Mutating a minibinder against a DUF3305 domain-containing protein

The target was a DUF3305 domain-containing protein from Betaproteobacteria.

Target sequence: MAQRPSIEVAVVMRRERLDNRWQPWRWVLHEVVRNEPGFGAEPRLLFRSESEERWLHPGFLVELFRDDAEGYFLNAETPAPCWFVLWRMEEEATVADEPIPRPVVVSLSYHDAGRWLDAQETVEQVPAPPEVVEWMLAFVQEHYVPEPRKRKRPESFKQLEDRFGNPVSITTEKKYGGGGS

Starting binder sequence: QHPSRRSRRERLFMRYIRLYMKFFAQRARRYGRYMSEEERRRLEEELERFLEFLEKFLERSEEQ

Structure prediction before any mutation:
Amino acid sequence: MAQRPSIEVAVVMRRERLDNRWQPWRWVLHEVVRNEPGFGAEPRLLFRSESEERWLHPGFLVELFRDDAEGYFLNAETPAPCWFVLWRMEEEATVADEPIPRPVVVSLSYHDAGRWLDAQETVEQVPAPPEVVEWMLAFVQEHYVPEPRKRKRPESFKQLEDRFGNPVSITTEKKYGGGGS
Amino acid sequence: QHPSRRSRRERLFMRYIRLYMKFFAQRARRYGRYMSEEERRRLEEELERFLEFLEKFLERSEEQ
């Protein structure tokens, strides 16, 4: 059995200053990049200035699952396919003087994003690069069947024919009668 | 057209709208009152592209 396709990524979270006295700062998802062994296992500060901080969070495995191919299809069909990232604020500080956001999981699945938002999680998205989109599309083309090819005939008729042992199953017409081109 | 195929297209269309609205609601709840003019403009451009995509998706559905 072939191993599931996967990409290992790192997530960059950005703290940016706002012109707002009640909320002078906010954290946002900045980007998702390919993971590298040199990034290590712990979050690290990449950059700090008067107006922003950028923190790299390494080591997130993004796998493609055959039973979620529709989720990737929906993403790939949008004008700007995205990585979806679920993140949460730390409850207490670990690597900085104050709590920072922790990415929890990264996915390319539209359905994962929906489920996470339904669960009241903080979910953000950033564009996926062209090579990731092409990789995802190849998986979708191989594993996703968006509509049954046998919709021209009712499934009950097909089941009845098979039940009586007629040899039409080899050449059963698969085109949808409405001219699917 | 077969009802189940039309139903699937409608389901996918509603999935797009539903996810977009969920992201919009989250964004409005978390950032609405301090979103910069540049971010607001980018969001409006995103919405226009998304609506164009949905319109094209509906046209494919009607061609069935």

All structures and effects described here were computed, and none was measured by experiment.

The first step, Tyr16Ile, gave a binder predicted to be far looser than the parent sequence. Tyr16, on the binder's first helix, had packed against the target's Leu74 and Tyr110 and hydrogen-bonded to the backbone of Leu74. Isoleucine kept the packing and made a backbone hydrogen bond to Tyr110, but the bond to Leu74 went. The binder also shifted, and its Arg11 lost a salt bridge to the target's Glu70. A short, branched side chain probably could not replace a ring that both covers a hydrophobic surface and carries a hydroxyl.

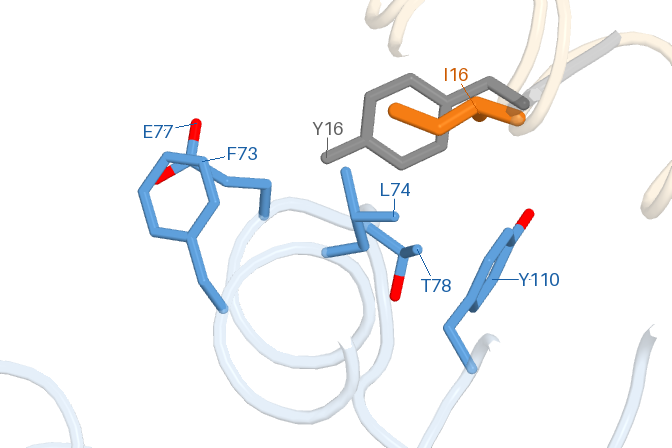
Tyr16Ile near the target's Leu74 and Tyr110, with the old side chain gray, the new one orange and target residues blue. Each close-up shows one of several predicted models, with close polar atoms joined by dashes; the discussion ignores those that don't recur across predictions.

Tyr16Asn/Leu19Val was predicted to weaken binding greatly. In the parent sequence, Leu19 lay one helical turn beyond Tyr16, against the target's Tyr110 and Ala113. The variant could not be placed reliably, so its contacts are unknown. Both mutations shortened side chains around the target's Tyr110, but this step could not separate their effects.

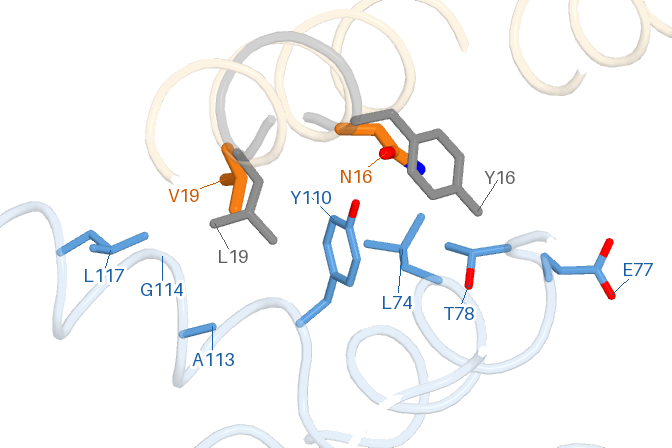
Tyr16Asn/Leu19Val laid onto the earlier pose, near the target's Leu74, Tyr110 and Ala113.

With Arg5Phe/Tyr16Lys, the binder's modelled hold on the target loosened sharply. Arg5, early in the first helix, had only grazed the target's Glu147, and phenylalanine found no lasting partner. Lys16 still lay against the target's Leu74 and Tyr110 and gained a salt bridge to Glu77, but lacked the hydrogen bond to Leu74. In the shifted pose, the binder's Arg15 paired with the target's Glu70, while Phe53 on the binder's second helix came away from the target's Glu77, Thr78 and Pro79. The new charge pairs apparently did not make up for these losses.

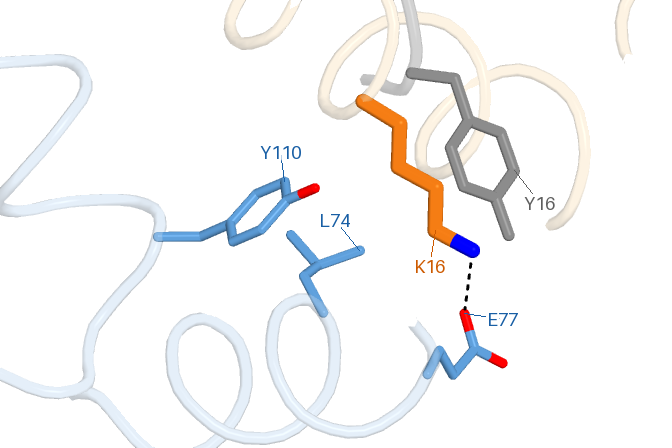
Tyr16Lys near the target's Leu74, Glu77 and Tyr110, with the old binder laid onto the new pose.

His2Ser/Tyr16Arg was likewise expected to bind much more loosely than the parent sequence. The variant had no dependable pose. Because the binder's His2, in the N-terminal loop, had made no steady contact, the likelier cause was exchanging the tyrosine for a flexible, charged side chain beside the target's Leu74.

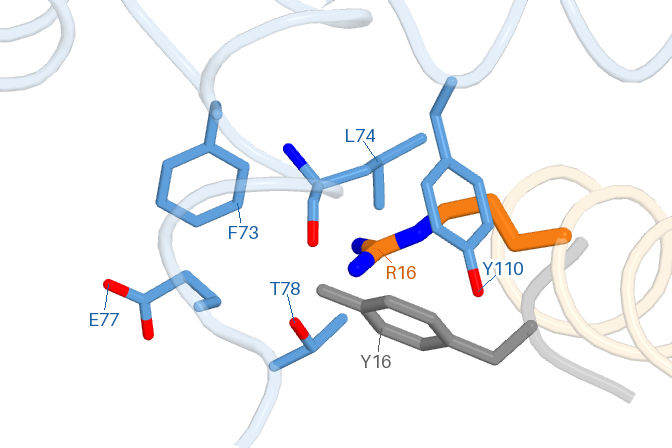
Tyr16Arg laid onto the earlier pose, near the target's Leu74, Glu77 and Tyr110.

Arg33Asn/Glu39Asp left predicted binding about the same, and the parent sequence was retained. Position 33, in the loop between the binder's helices, had no consistent contact with either side chain. On the second helix, Asp39 behaved as Glu39 had, forming a salt bridge to the target's Arg26 while sitting near the like-charged Glu16. The pose moved, but the shorter acid preserved the same balance of attraction and repulsion.

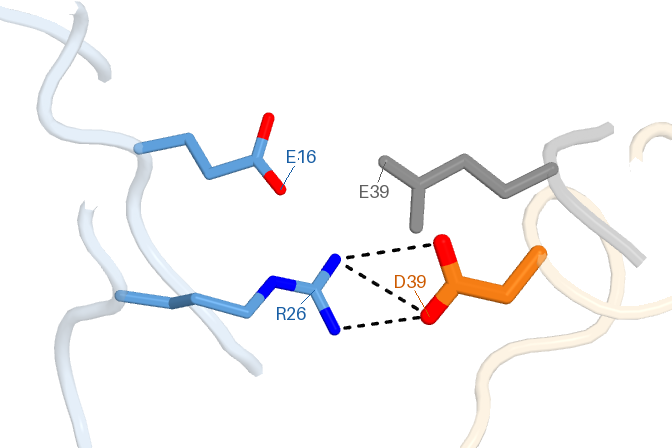
Glu39Asp beside the target's Glu16 and Arg26.

With Lys22Asp/Arg60Glu, the computed hold became far weaker. The binder's Lys22, on the first helix, had rested on the target's Leu117 and formed a salt bridge to Asp118, while Arg60, late in the second helix, had brushed the target's Glu77. No reliable pose emerged for the variant. Both reversals put an acid where the target also presented one, so repulsion is a plausible explanation, though neither was tested alone.

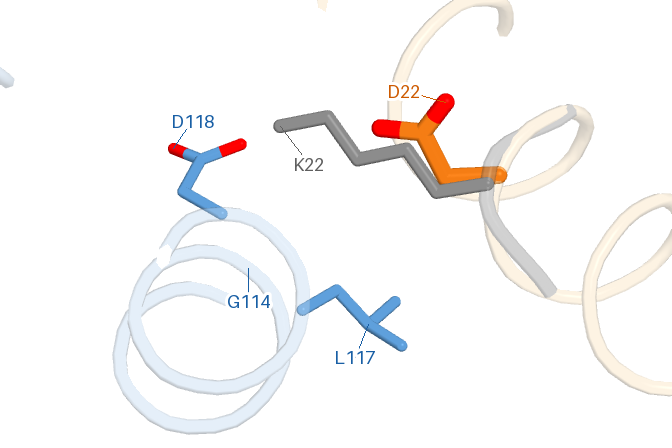
Lys22Asp near the target's Leu117 and Asp118.

Arg15Ile made the binder likely to be tighter than the parent sequence. Arg15, on the first helix, had packed against the target's His111. After a shift in pose, isoleucine lay against the target's Leu74, which the binder's Leu12 and Tyr16 also contacted. A compact hydrocarbon side chain probably suited this hydrophobic patch better than a long, charged one. This variant became the parent sequence.

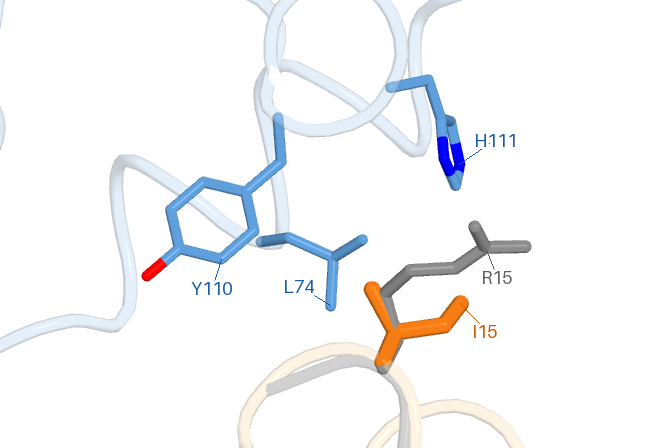
Arg15Ile near the target's Leu74, Tyr110 and His111.

Glu39Leu had little effect on predicted binding and was not kept. The binder shifted, and leucine only skimmed the target's Arg26. Removing the acid gave up the salt bridge but also removed the like charge near the target's Glu16. These effects may have cancelled, or the position may simply contribute little, and either would fit the earlier result with aspartate.

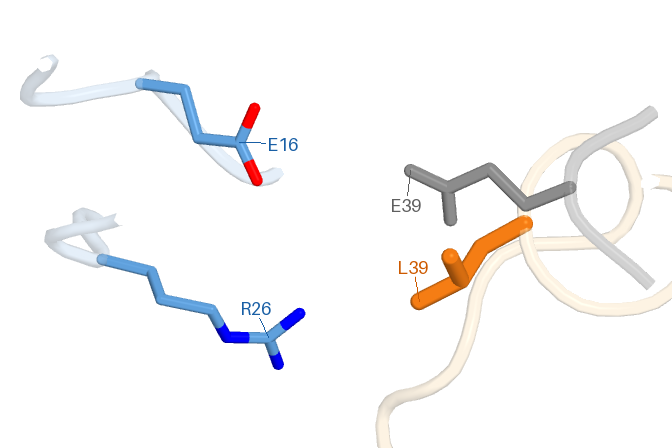
Glu39Leu beside the target's Glu16 and Arg26.

With Arg5Glu/Phe53Leu, the predicted hold slackened greatly. In the current parent sequence, Arg5 lay against the target's Glu147, and Phe53 covered the target's Glu77, Thr78 and Pro79. The variant could not be positioned with confidence. An acid near Glu147 could have been repelled, and leucine lacks the broad, flat face that packs well against proline, so either mutation may have contributed.

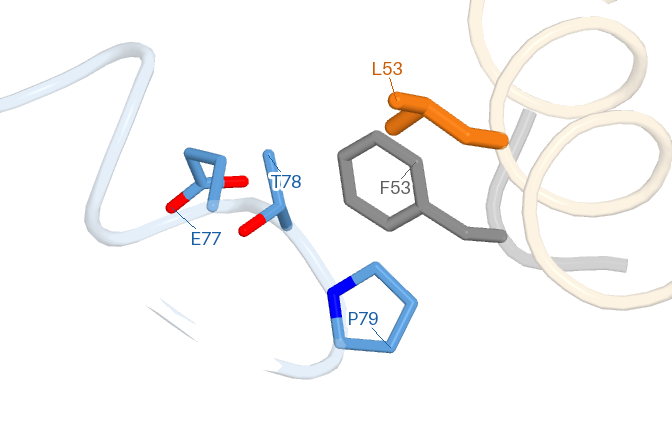
Phe53Leu near the target's Glu77, Thr78 and Pro79.

Arg30His was predicted to bind about as well as the parent sequence, which stayed in place. Arg30, near the end of the first helix, had packed against the target's Trp87 and Ser181. In a shifted pose, histidine made only glancing contact with the target's Gln23 and Thr122, suggesting that the arginine's packing had mattered little.

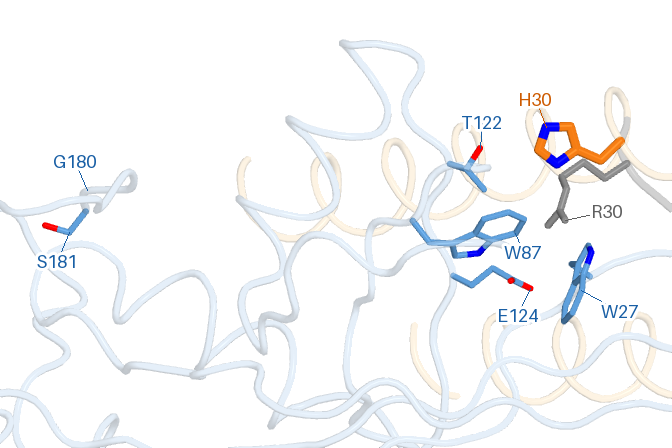
Arg30His near the target's Trp87, Thr122 and Ser181.

Arg30Trp also left modelled binding essentially unchanged and was set aside. The pose moved, and the large ring settled against the target's Thr122 and Glu124 instead of Trp87 and Ser181. With three quite different side chains faring alike, this position seemed tolerant, and extra bulk bought nothing.

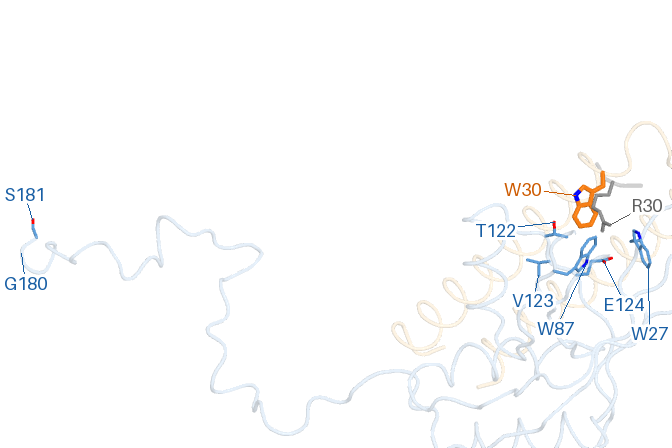
Arg30Trp near the target's Trp87, Thr122 and Glu124.

With Tyr16Ile/Phe53Leu, the binder's expected hold loosened drastically, and no trustworthy pose was found. The two rings had covered adjoining parts of the target, Tyr16 reaching Leu74, Thr78 and Tyr110, and Phe53 reaching Glu77 through Pro79. Tyr16Ile had already been very costly alone, so this step did not establish how much Phe53Leu added.

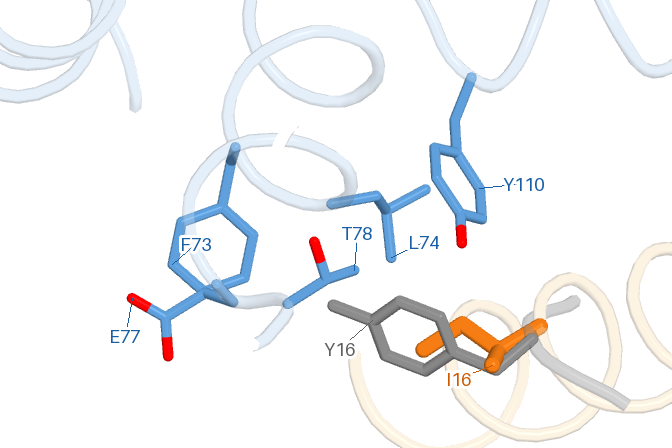
Tyr16Ile laid onto the earlier pose, near the target's Leu74, Thr78 and Tyr110.

Arg8Glu/Leu19Val gave a binder predicted to be tighter than the parent sequence. Arg8, on the first helix, had hydrogen-bonded to the target's Tyr144 and packed against Pro146 and Glu147. Glutamate lost these contacts and sat near the target's like-charged Glu70. Val19 kept contact with the target's Tyr110 but not Ala113, and as the binder shifted, its Lys22 gained packing against the target's Asp118. The contacts do not readily explain the gain, and neither mutation can be credited alone. Both were carried forward. That valine was accommodated here also points to Tyr16Asn as the likelier problem in their earlier pairing.

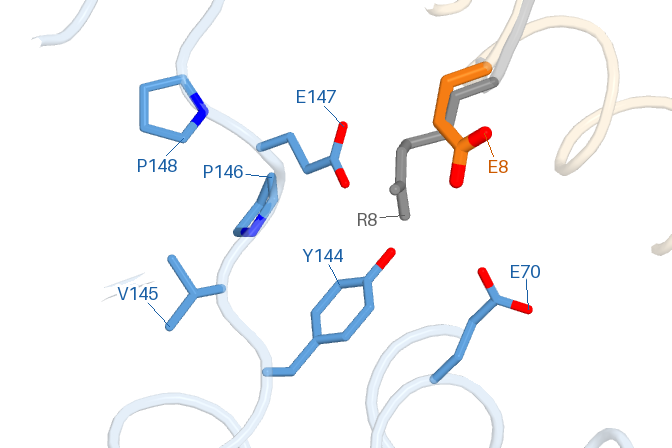
Arg8Glu near the target's Glu70, Tyr144, Pro146 and Glu147.

Tyr20Gln was predicted to weaken binding severely. Tyr20, on the first helix, had scarcely touched the target's Tyr110, whereas glutamine hydrogen-bonded to both Tyr110 and Gln125. The pose changed, however, and although the binder's Glu8 gained a hydrogen bond to the target's Tyr144, the binder lost its Tyr16 bond to the target's Leu74 backbone. Its Lys22 and Tyr34 also stopped packing against the target's Asp118 and Asn20, respectively. The tyrosine may have supported the binding arrangement indirectly, or the new bonds may have drawn the binder into a poorer one.

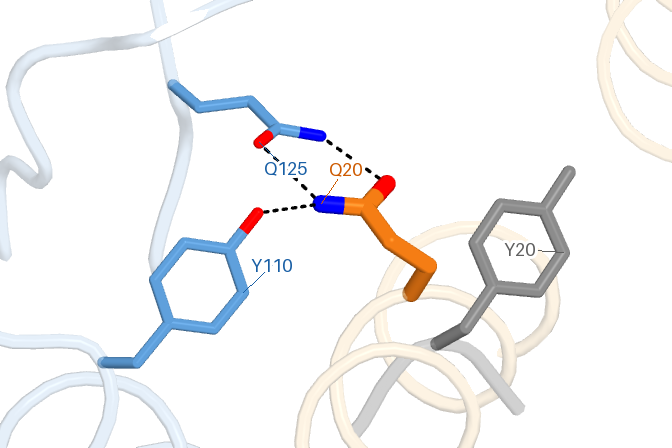
Tyr20Gln beside the target's Tyr110 and Gln125.

With Glu63Arg, the modelled hold was about the same, and the mutation was not adopted. Neither side chain, at the end of the binder's second helix, made steady contact with the target, which probably explains why reversing the charge mattered so little.

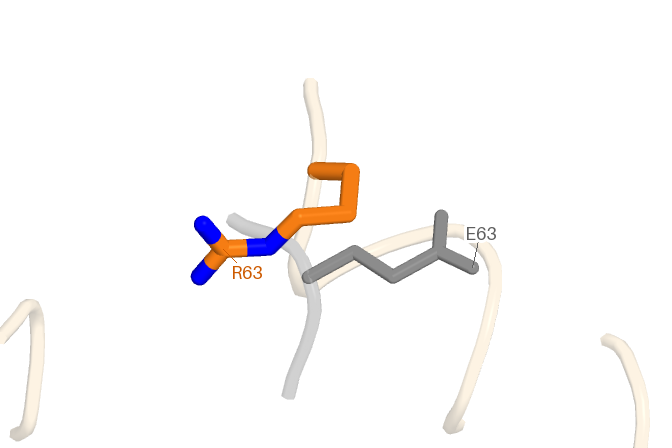
Glu63Arg, with no target residue close enough to be drawn.

The best design overall carried Arg8Glu/Arg15Ile/Leu19Val. It had a confidently modelled interface and was predicted to bind better than the starting binder.

Final binder sequence: QHPSRRSERERLFMIYIRVYMKFFAQRARRYGRYMSEEERRRLEEELERFLEFLEKFLERSEEQ

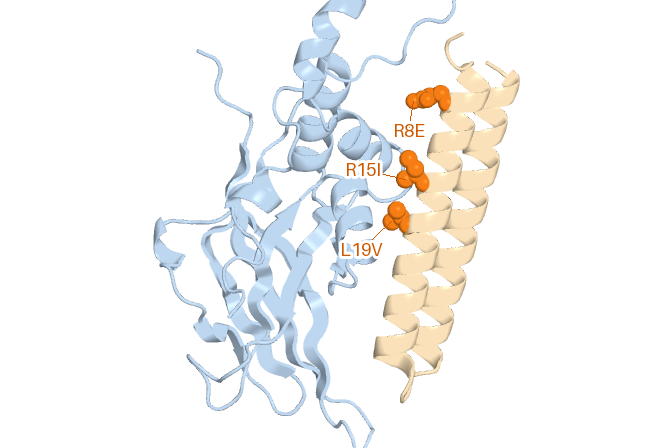
The final complex, with the target pale blue, the binder pale orange and the side chains that differ from the start as orange spheres.

For this target, the predictions favor a hydrophobic helix face laid across its Leu74 and Tyr110. Tyrosine at binder position 16 had the strongest support, since every replacement fared far worse, alone or in a pair. Isoleucine was preferred to arginine at 15, where it finally touched both the target's Leu74 and His111, and either leucine or valine served at 19. The binder's Leu12, against the target's Glu70, Phe73 and Leu74, and its Phe23, against Phe84, Ala113, Leu117 and Val123 through Gln125, looked central but were never mutated. The predictions also favor keeping tyrosine at binder position 20 and, less certainly, phenylalanine at 53.

Around this core, the final model paired the binder's Arg11 with the target's Glu70, Arg18 and Lys22 with Asp118, and Arg60 with Glu77. Acids at binder positions 22 and 60 were disfavored together, although Glu8 showed that a nearby like charge could be tolerated. The mutations tried at binder positions 30, 33, 39 and 63 made little difference. Above all, the predictions argue against gaining new polar contacts at the expense of the binder's Tyr16 bond to the target's Leu74 backbone and the packing around it.